Fitting an antibody to ribosomal protein L15

The surface this antibody covered in the models centred on a short helix that displayed lysines, serines, an isoleucine and a glutamate. Nearby strands and loops added leucines and more basic side chains, making a mostly positive patch with some nonpolar ground in it. The target was 50S ribosomal protein L15 from Alphaproteobacteria, possibly just one domain of it, and the binder was an antibody Fv, the paired variable domains of a heavy and a light chain.

Target sequence: MPIHRRLPKRGFVNIFRKTYVEVNIGNVQKSIDDGRIDATKPIDTASLQSAGLVGKPKDGVRLLANGDVSAKIEIHVAGASKSAISAVEKAGGSVVLPASAASE

Starting antibody: VH: QVQLPESGPRLVKPSETLSLTCSVSGESITTSKYAWTWIRQHPGKGLEWIGNILYSGITNYSPSLKTRLTISIDTSKNQFYLRLNSATAADTAVYYCARQKAYTFYNGVEHSHIDVWGQGTTVTVSS VL: DIVMTQSPLSLPVTPGEPASISCRSSQSLQDYDGDNDLDWYLQKPGQSPQLLIYLVPVHFSGVPDRFSGSGSGTYFTLKISRVEAEDVGVYYCMQTFQLPLTFGQGTKVEIK

Predicted starting complex, target first:
């Protein structure tokens, strides 16, 4: 059980917290290898849904670092762990976040 | 390659202001990917993070130095600066400027590893 | 402030042998996403520090495979599988979990 779902100090879920669908970079890479995602185009929630990695996207996709990525990708997600961003950047790609427009 | 040479006076008298310049070459400091950082190393001792500045002008300071410390940036010169007022002998150190990875999220910035270090400049605070 | 404590502070080594350095933090460095916000740096004699490992266990670009980082939470280890003469210097851990960033005291690795 994810710690955030089980252990708020009061035993209830914070109803104002955003709910993300988690996607690991290894599964993105596997989908590219299997031909279910075209790495030459920006990857977004629609691409991930088409590949079968995401069902109902809820508040959006959060990218996590489990597995490996070797493809150079531009991926658009609602959030990402630091290690996931690092892995994508090491492969020559980029992670684009909604508020990252301030980095323009 | 990115280089971060430090420059400034090597000798500072007690009570005066310690001032250093870091000249960033090989890339623009107007990126949200990095925080531009000062770190010092005291004689025979370890490393101390002093503070940093984002290209936007937002600063973060070590609490132990905050009351004497100013870090500023000049994007037109591709430089950032350290100013430490009321210098004492305890401020004698090798001073490094550094490039620190910053992860910019919609709800804030998270600071991470230092991937580029300057060569360091020794500043002595003595009469 | 998060206190970082390294052990040992001095580590004499023989080339070709393994080496291990530990780092403890006064609180957990694991964030919500499971990242461990701990880096390792090497300062060779007369040089500036250089990054080896970040977000343990991620290798920085160009760092030899003989260096590896492990651990989670409050206890972390840097290992050198076979020490080379060029590996001498002072090793530092640094936490990036919260400001102010803080370093361990350093571990001096030298040829005995």
């Amino acid at each position: 059980m994810p710690i955030h779902r089980r252990l708020p100090k009061r035993g209830f879920v914070n109803i104002f917290r955003k709910t993300y669908v988690e996607v690991n970079i290894g599964n993105v890479q596997k989908s590219i290898d299997d031909g279910r995602i075209d790495a030459t185009k920006p990857i977004d929630t629609a691409s991930l849904q088409s590949a079968g990695l995401v069902g109902k996207p809820k508040d959006g996709v959060r990218l996590l670092a489990n597995g490996d990525v070797s493809a150079k990708i531009e991926i658009h997600v609602a959030g990402a762990s630091k290690s996931a961003i690092s892995a994508v950047e090491k492969a020559g790609g980029s992670v684009v976040l909604p508020a990252s427009a301030a980095s323009e | 390659q990115v280089q971060l040479p430090e420059s400034g006076p090597r000798l500072v008298k007690p009570s005066e202001t310690l001032s250093l310049t870091c000249s960033v070459s090989g890339e623009s400091i107007t990126t949200s990917k990095y925080a531009w950082t000062w770190i010092r190393q005291h004689p025979g001792k370890g490393l101390e993070w002093i503070g940093n500045i984002l290209y936007s002008g937002i600063t973060n300071y070590s609490p132990s130095l905050k009351t004497r410390l100013t870090i500023s940036i000049d994007t037109s010169k591709n430089q950032f600066y350290l100013r430490l007022n009321s210098a004492t002998a305890a401020d004698t150190a090798v001073y490094y400027c550094a490039r620190q990875k910053a992860y910019t999220f919609y709800n804030g910035v998270e600071h991470s590893h230092i991937d580029v270090w300057g060569q360091g400049t020794t500043v002595t605070v003595s009469s | 402030d998060i206190v970082m404590t390294q052990s040992p502070l001095s580590l004499p080594v023989t080339p070709g042998e393994p080496a291990s350095i530990s780092c403890r933090s006064s609180q957990s460095l694991q964030d919500y996403d499971g990242d461990n916000d701990l880096d390792w740096y090497l300062q060779k004699p007369g040089q500036s520090p250089q990054l080896l490992i970040y977000l343990v266990p991620v290798h920085f670009s160009g760092v030899p495979d003989r260096f590896s980082g492990s651990g989670s939470g409050t206890y972390f280890t840097l290992k050198i599988s076979r020490v080379e003469a060029e590996d001498v210097g002072v090793y530092y851990c640094m936490q990036t979990f919260q400001l102010p960033l803080t370093f361990g005291q350093g571990t001096k690795v030298e040829i005995k």

Nothing here was measured: the structures were predicted, and each mutation's effect was inferred from how a model rated the interface. Residues are numbered sequentially along each chain, not by an antibody numbering scheme.

In the starting model, target K82 formed salt bridges with heavy E110, light D31 and light D37, while heavy Y103 and light L55 rested against it. Heavy F105 lay on target I85 and L97, heavy K101 paired with target E89, and light D33 paired with target R62. Hydrogen bonds ran along the helix, from light D35 to target K82 and S83, from light Y54 to target S86, and from the backbone of light H59 to target K90.

1. The first variant changed V to I at position 58 of the light chain, in CDR-L2, and predicted binding was stronger than for the starting design. The valine had only grazed target S86 and K90, whereas the isoleucine settled against target S83 as the antibody shifted. Isoleucine keeps valine's branched shape and adds a carbon, so the extra reach probably allowed a closer fit to the helix. This became the best design so far.

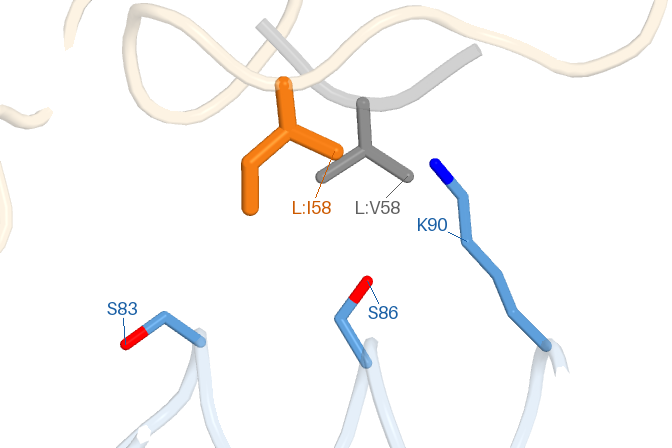
Light V to I at position 58 beside target S83, S86 and K90, with the old side chain in gray, the new one in orange and target residues in blue. Only one of the repeated predictions is pictured each time, with dashes for its possible hydrogen bonds; the text counts only contacts that most of the models share.

2. Next came K to R at position 101 of the heavy chain, in CDR-H3, and computed binding went up. Both side chains formed a salt bridge with target E89, but arginine's flat guanidinium group can engage both oxygens of a carboxylate, which may have improved the pairing. The pose also moved, bringing heavy Y106 against target K18, so the gain may not have been purely local. The arginine was carried forward with light I58.

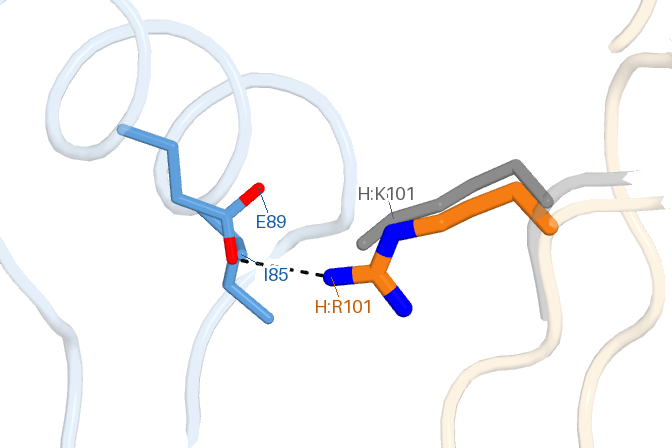
Heavy K to R at position 101, with target I85 and E89.

3. Changing L to F at position 101 of the light chain, in CDR-L3, left predicted affinity about the same as for the best design so far. Neither residue kept up a contact with the target, so the larger ring apparently had nothing to cover. The pose shifted and light D35 leaned on target S83, as it had at the start, without a clear benefit. The leucine stayed.

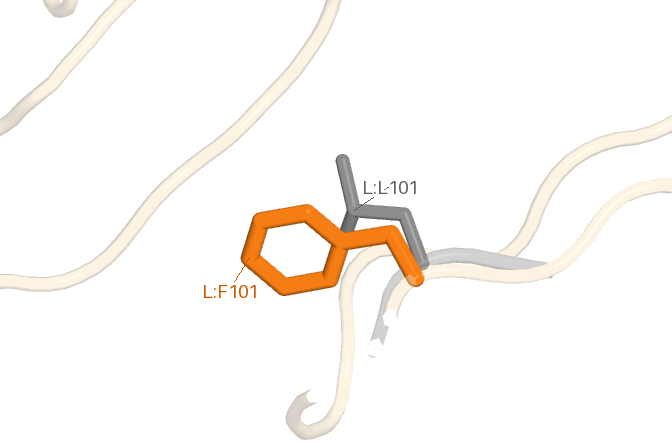
Light L to F at position 101, with no target residue near enough to draw.

4. With V to G at position 56 of the light chain, in CDR-L2, computed binding was essentially unchanged. This position had no lasting contact with the target before or after. In the altered pose, heavy E110 came against target K9 and R10 and formed a salt bridge with the latter, a reminder that an added charge pair need not improve a prediction. The mutation was not kept.

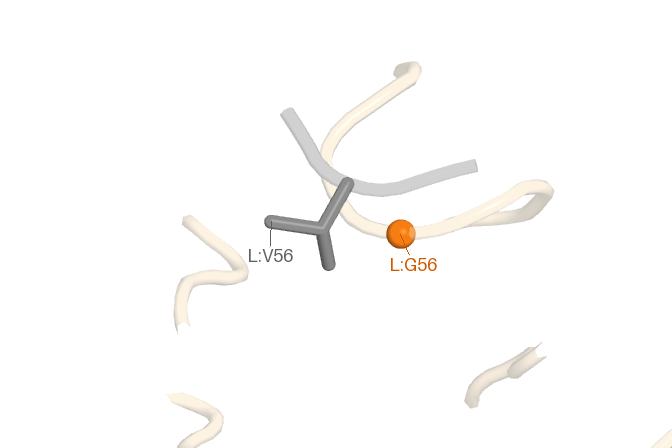
Light V to G at position 56, with no target residue in drawing range.

5. Its neighbour in the loop was then changed, L to S at position 55 of the light chain, and predicted binding was far weaker. The leucine had rested on target K82, and with serine the model could not place the antibody confidently. Lysine carries its charge at the end of a long hydrocarbon stem, which a leucine can cover. A small polar serine probably could not supply that cover, and the leucine was retained.

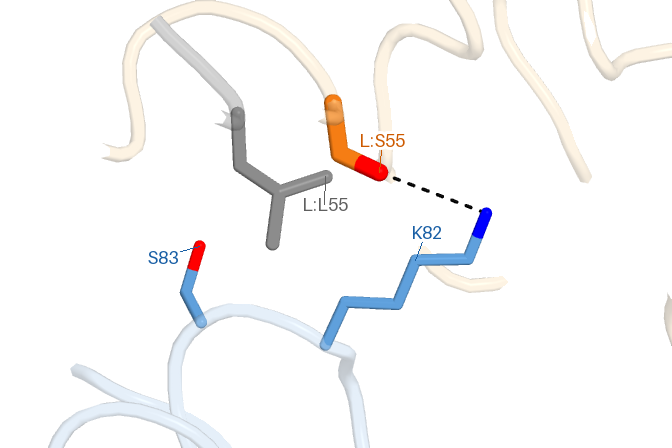
Light L to S at position 55, with target K82 and S83.

6. The mutation F to S at position 105 of the heavy chain, in CDR-H3, was strongly disfavored by the calculation. In the best design so far, the phenylalanine lay across target K82, I85 and L97, while the serine variant had no reliable binding arrangement. A broad aromatic ring suits this nonpolar part of the surface, and losing it likely removed a hydrophobic anchor. The variant was dropped.

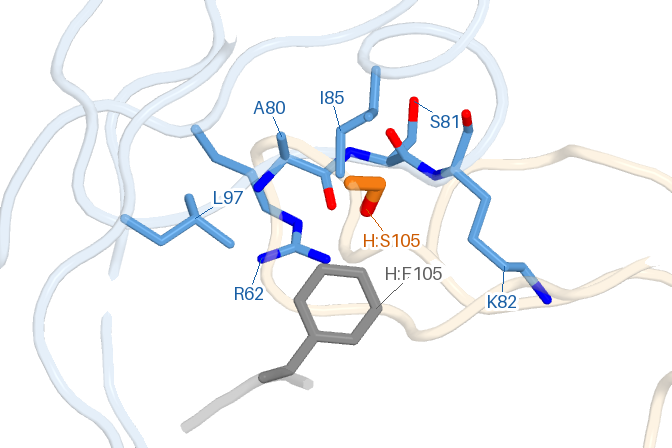
Heavy F to S at position 105, with the variant laid onto the earlier design's pose near target R62, A80, S81, K82, I85 and L97.

7. Swapping I to R at position 58 of the heavy chain, in CDR-H2, made little difference to predicted binding. Neither side chain engaged the target consistently, which may explain why an added positive charge was tolerated with so basic a partner. As the pose moved, light D35 gained packing against target S83 and heavy Y106 left target K18. The best design so far stood.

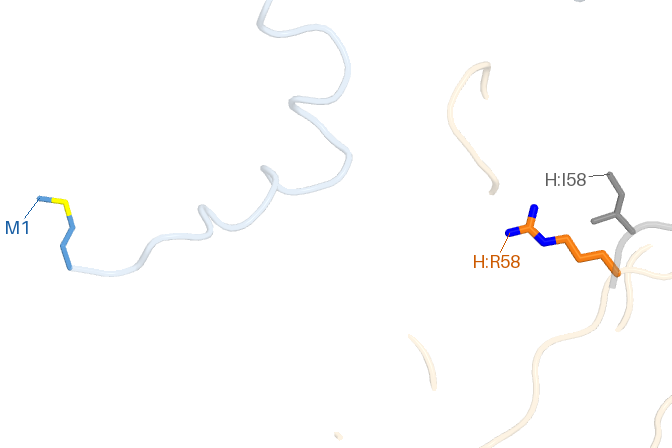
Heavy I to R at position 58, with target M1.

8. After H to M at position 59 of the light chain, in CDR-L2, predicted affinity stayed about level. The histidine had hydrogen-bonded to target K90 through its backbone, and the methionine did the same. A main-chain bond can survive a change of side chain, which plausibly accounted for the tolerance. The pose shifted and light D35 again closed up against target S83, but the mutation was not adopted.

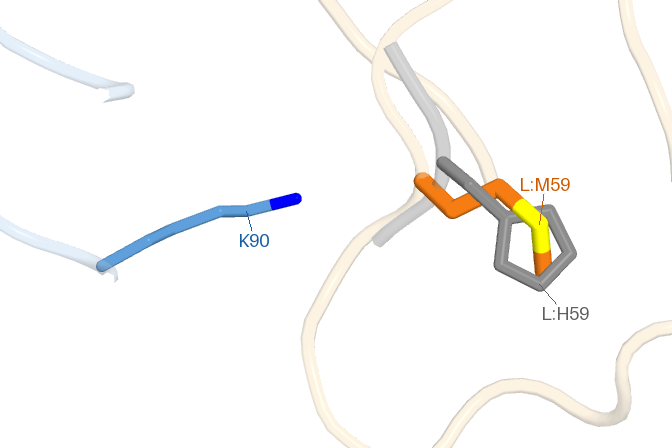
Light H to M at position 59, with target K90.

9. The change of T to N at position 104 of the heavy chain, in CDR-H3, was predicted to boost binding. Threonine had just brushed target L97, and asparagine made similarly faint contact with target L97 and S100. The pose moved and light D35 packed against target S83, but that had also happened in variants with no gain, so the contacts did not explain the result. One possibility is that asparagine's greater backbone freedom helped the loop position heavy Y103 and F105 on either side. It joined light I58 and heavy R101 in the best design so far.

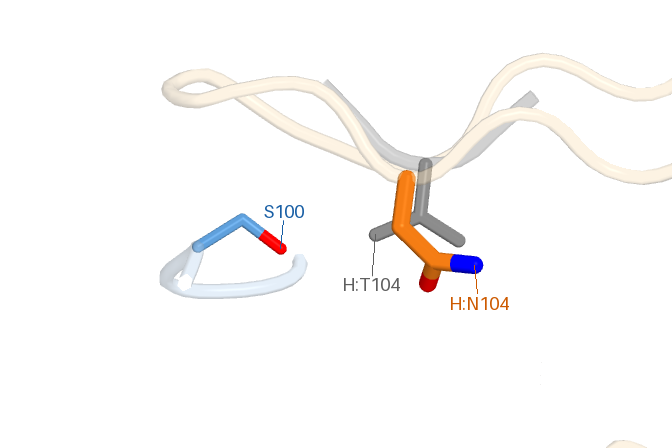
Heavy T to N at position 104, with target S100.

10. On that background, N to D at position 60 of the heavy chain, in CDR-H2, was neither favored nor disfavored by the calculation. Both residues lacked a stable contact with the target, so the new negative charge seemed too remote to exploit the basic surface. Elsewhere, heavy Y106 lost touch with target K18. The asparagine remained.

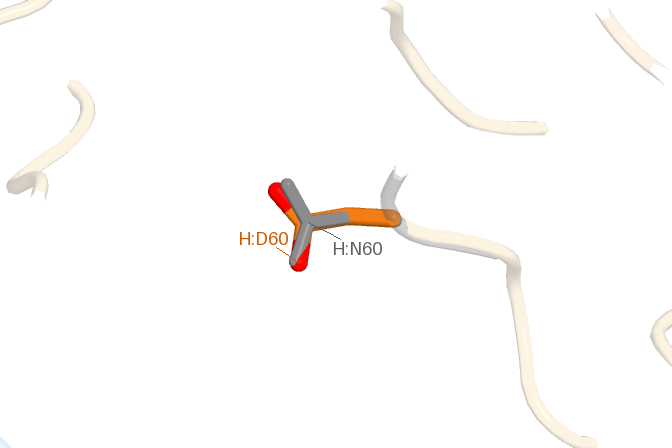
Heavy N to D at position 60, with the old binder laid onto the new pose and no target residue close enough to draw.

11. A variant with G to S at position 108 of the heavy chain, in CDR-H3, had much the same computed binding. Although other residues of this loop lay on the target, neither glycine nor serine held a contact here, and the loop evidently had room for a small side chain. Heavy Y106 again came away from target K18. The serine was not carried forward.

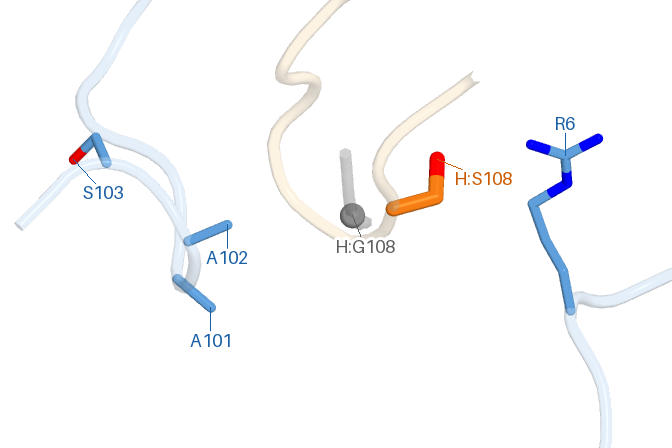
Heavy G to S at position 108, with target R6, A101, A102 and S103.

12. Mutating D to L at position 35 of the light chain, in CDR-L1, sent computed binding sharply down. The aspartate had hydrogen-bonded to the backbone of target K82 and S83, and had both bonded to and packed against the serine itself. With leucine, no trustworthy pose emerged. The first turn of a helix exposes backbone NH groups that suit a carboxylate well, and leucine's side chain cannot accept their hydrogen bonds. Losing this cap was the likely cause, and the aspartate was kept.

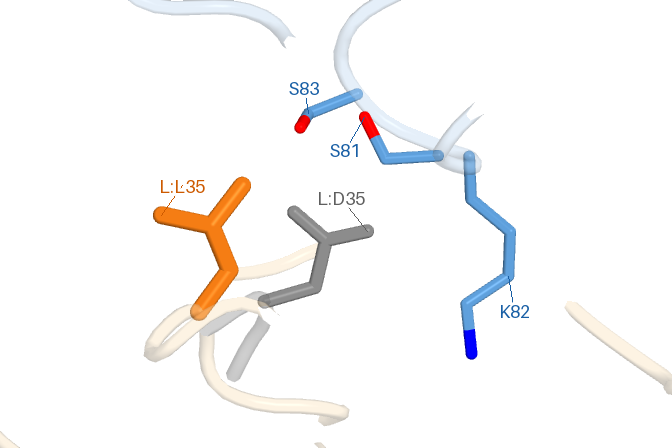
Light D to L at position 35, with the variant laid onto the earlier design's pose beside target S81, K82 and S83.

13. For Y to R at position 32 of the light chain, also in CDR-L1, predicted binding was about as strong as before. The tyrosine had rested on target P8, whereas the arginine only skimmed target M1 and P2 in a shifted pose that also separated heavy Y106 from target K18. Aromatic rings often sit well on proline, but this pairing appeared to contribute little. The tyrosine stayed in place.

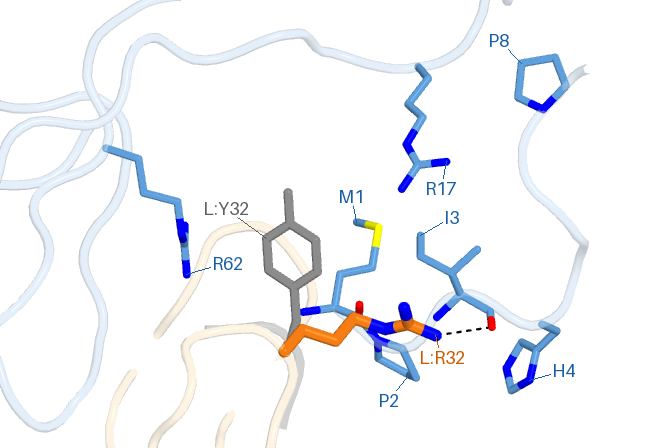
Light Y to R at position 32, with target M1, P2, I3, H4, P8, R17 and R62.

14. The mutation L to G at position 55 of the light chain, in CDR-L2, was predicted to diminish binding greatly. It removed the side chain that had lain against target K82, and the model could no longer settle on a placement. Glycine also loosens a backbone, but since serine had fared similarly, the simplest shared explanation was the loss of leucine's nonpolar bulk. The variant was set aside.

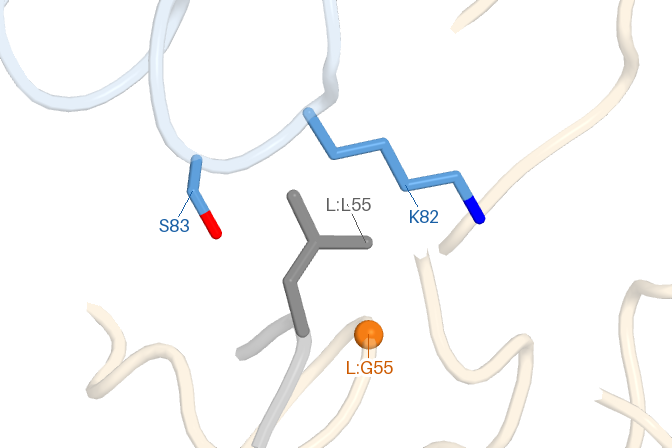
Light L to G at position 55, with target K82 and S83.

The best design overall was variant 9, which combined V to I at light position 58, K to R at heavy position 101 and T to N at heavy position 104. Its predicted binding was far stronger than that of the starting antibody, though confidence in its modelled interface was only moderate.

Final antibody: VH: QVQLPESGPRLVKPSETLSLTCSVSGESITTSKYAWTWIRQHPGKGLEWIGNILYSGITNYSPSLKTRLTISIDTSKNQFYLRLNSATAADTAVYYCARQRAYNFYNGVEHSHIDVWGQGTTVTVSS VL: DIVMTQSPLSLPVTPGEPASISCRSSQSLQDYDGDNDLDWYLQKPGQSPQLLIYLVPIHFSGVPDRFSGSGSGTYFTLKISRVEAEDVGVYYCMQTFQLPLTFGQGTKVEIK

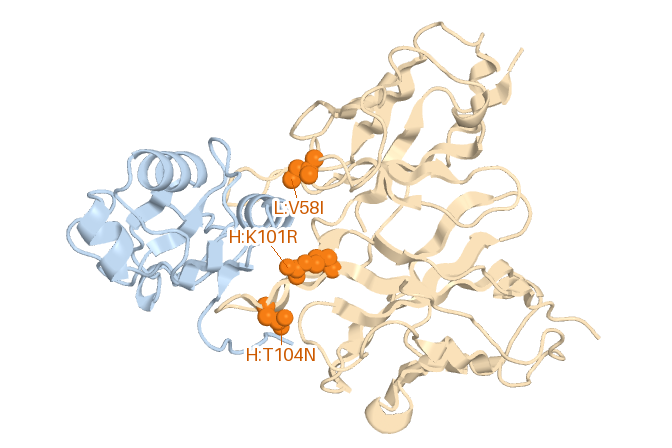
The whole final complex, with the target in pale blue, the antibody in pale orange and the side chains that differ from the start as orange spheres.

What the predictions favored against this target was a close fit around the start of its helix. The clearest needs were a large nonpolar side chain at heavy 105, here phenylalanine, over target K82, I85 and L97; leucine-like bulk at light 55 against target K82; and a hydrogen-bond acceptor at light 35, here aspartate, for target K82 and S83. In the final model, the acidic residues heavy E110 and light D31, D33 and D37 also met the charges of target K9, R10, R62 and K82, although no variant tested them.

Around that core, the calculation preferred isoleucine to valine at light 58 beside target S83, arginine to lysine at heavy 101 opposite target E89, and, for unclear reasons, asparagine to threonine at heavy 104. It was largely indifferent to the mutations at light 32 and 59 and at positions out of steady contact, and heavy Y106 could leave target K18 at no evident cost. The changes to avoid, by these predictions, were shrinking the nonpolar side chains at light 55 or heavy 105 and putting a hydrophobic residue in place of the aspartate at light 35.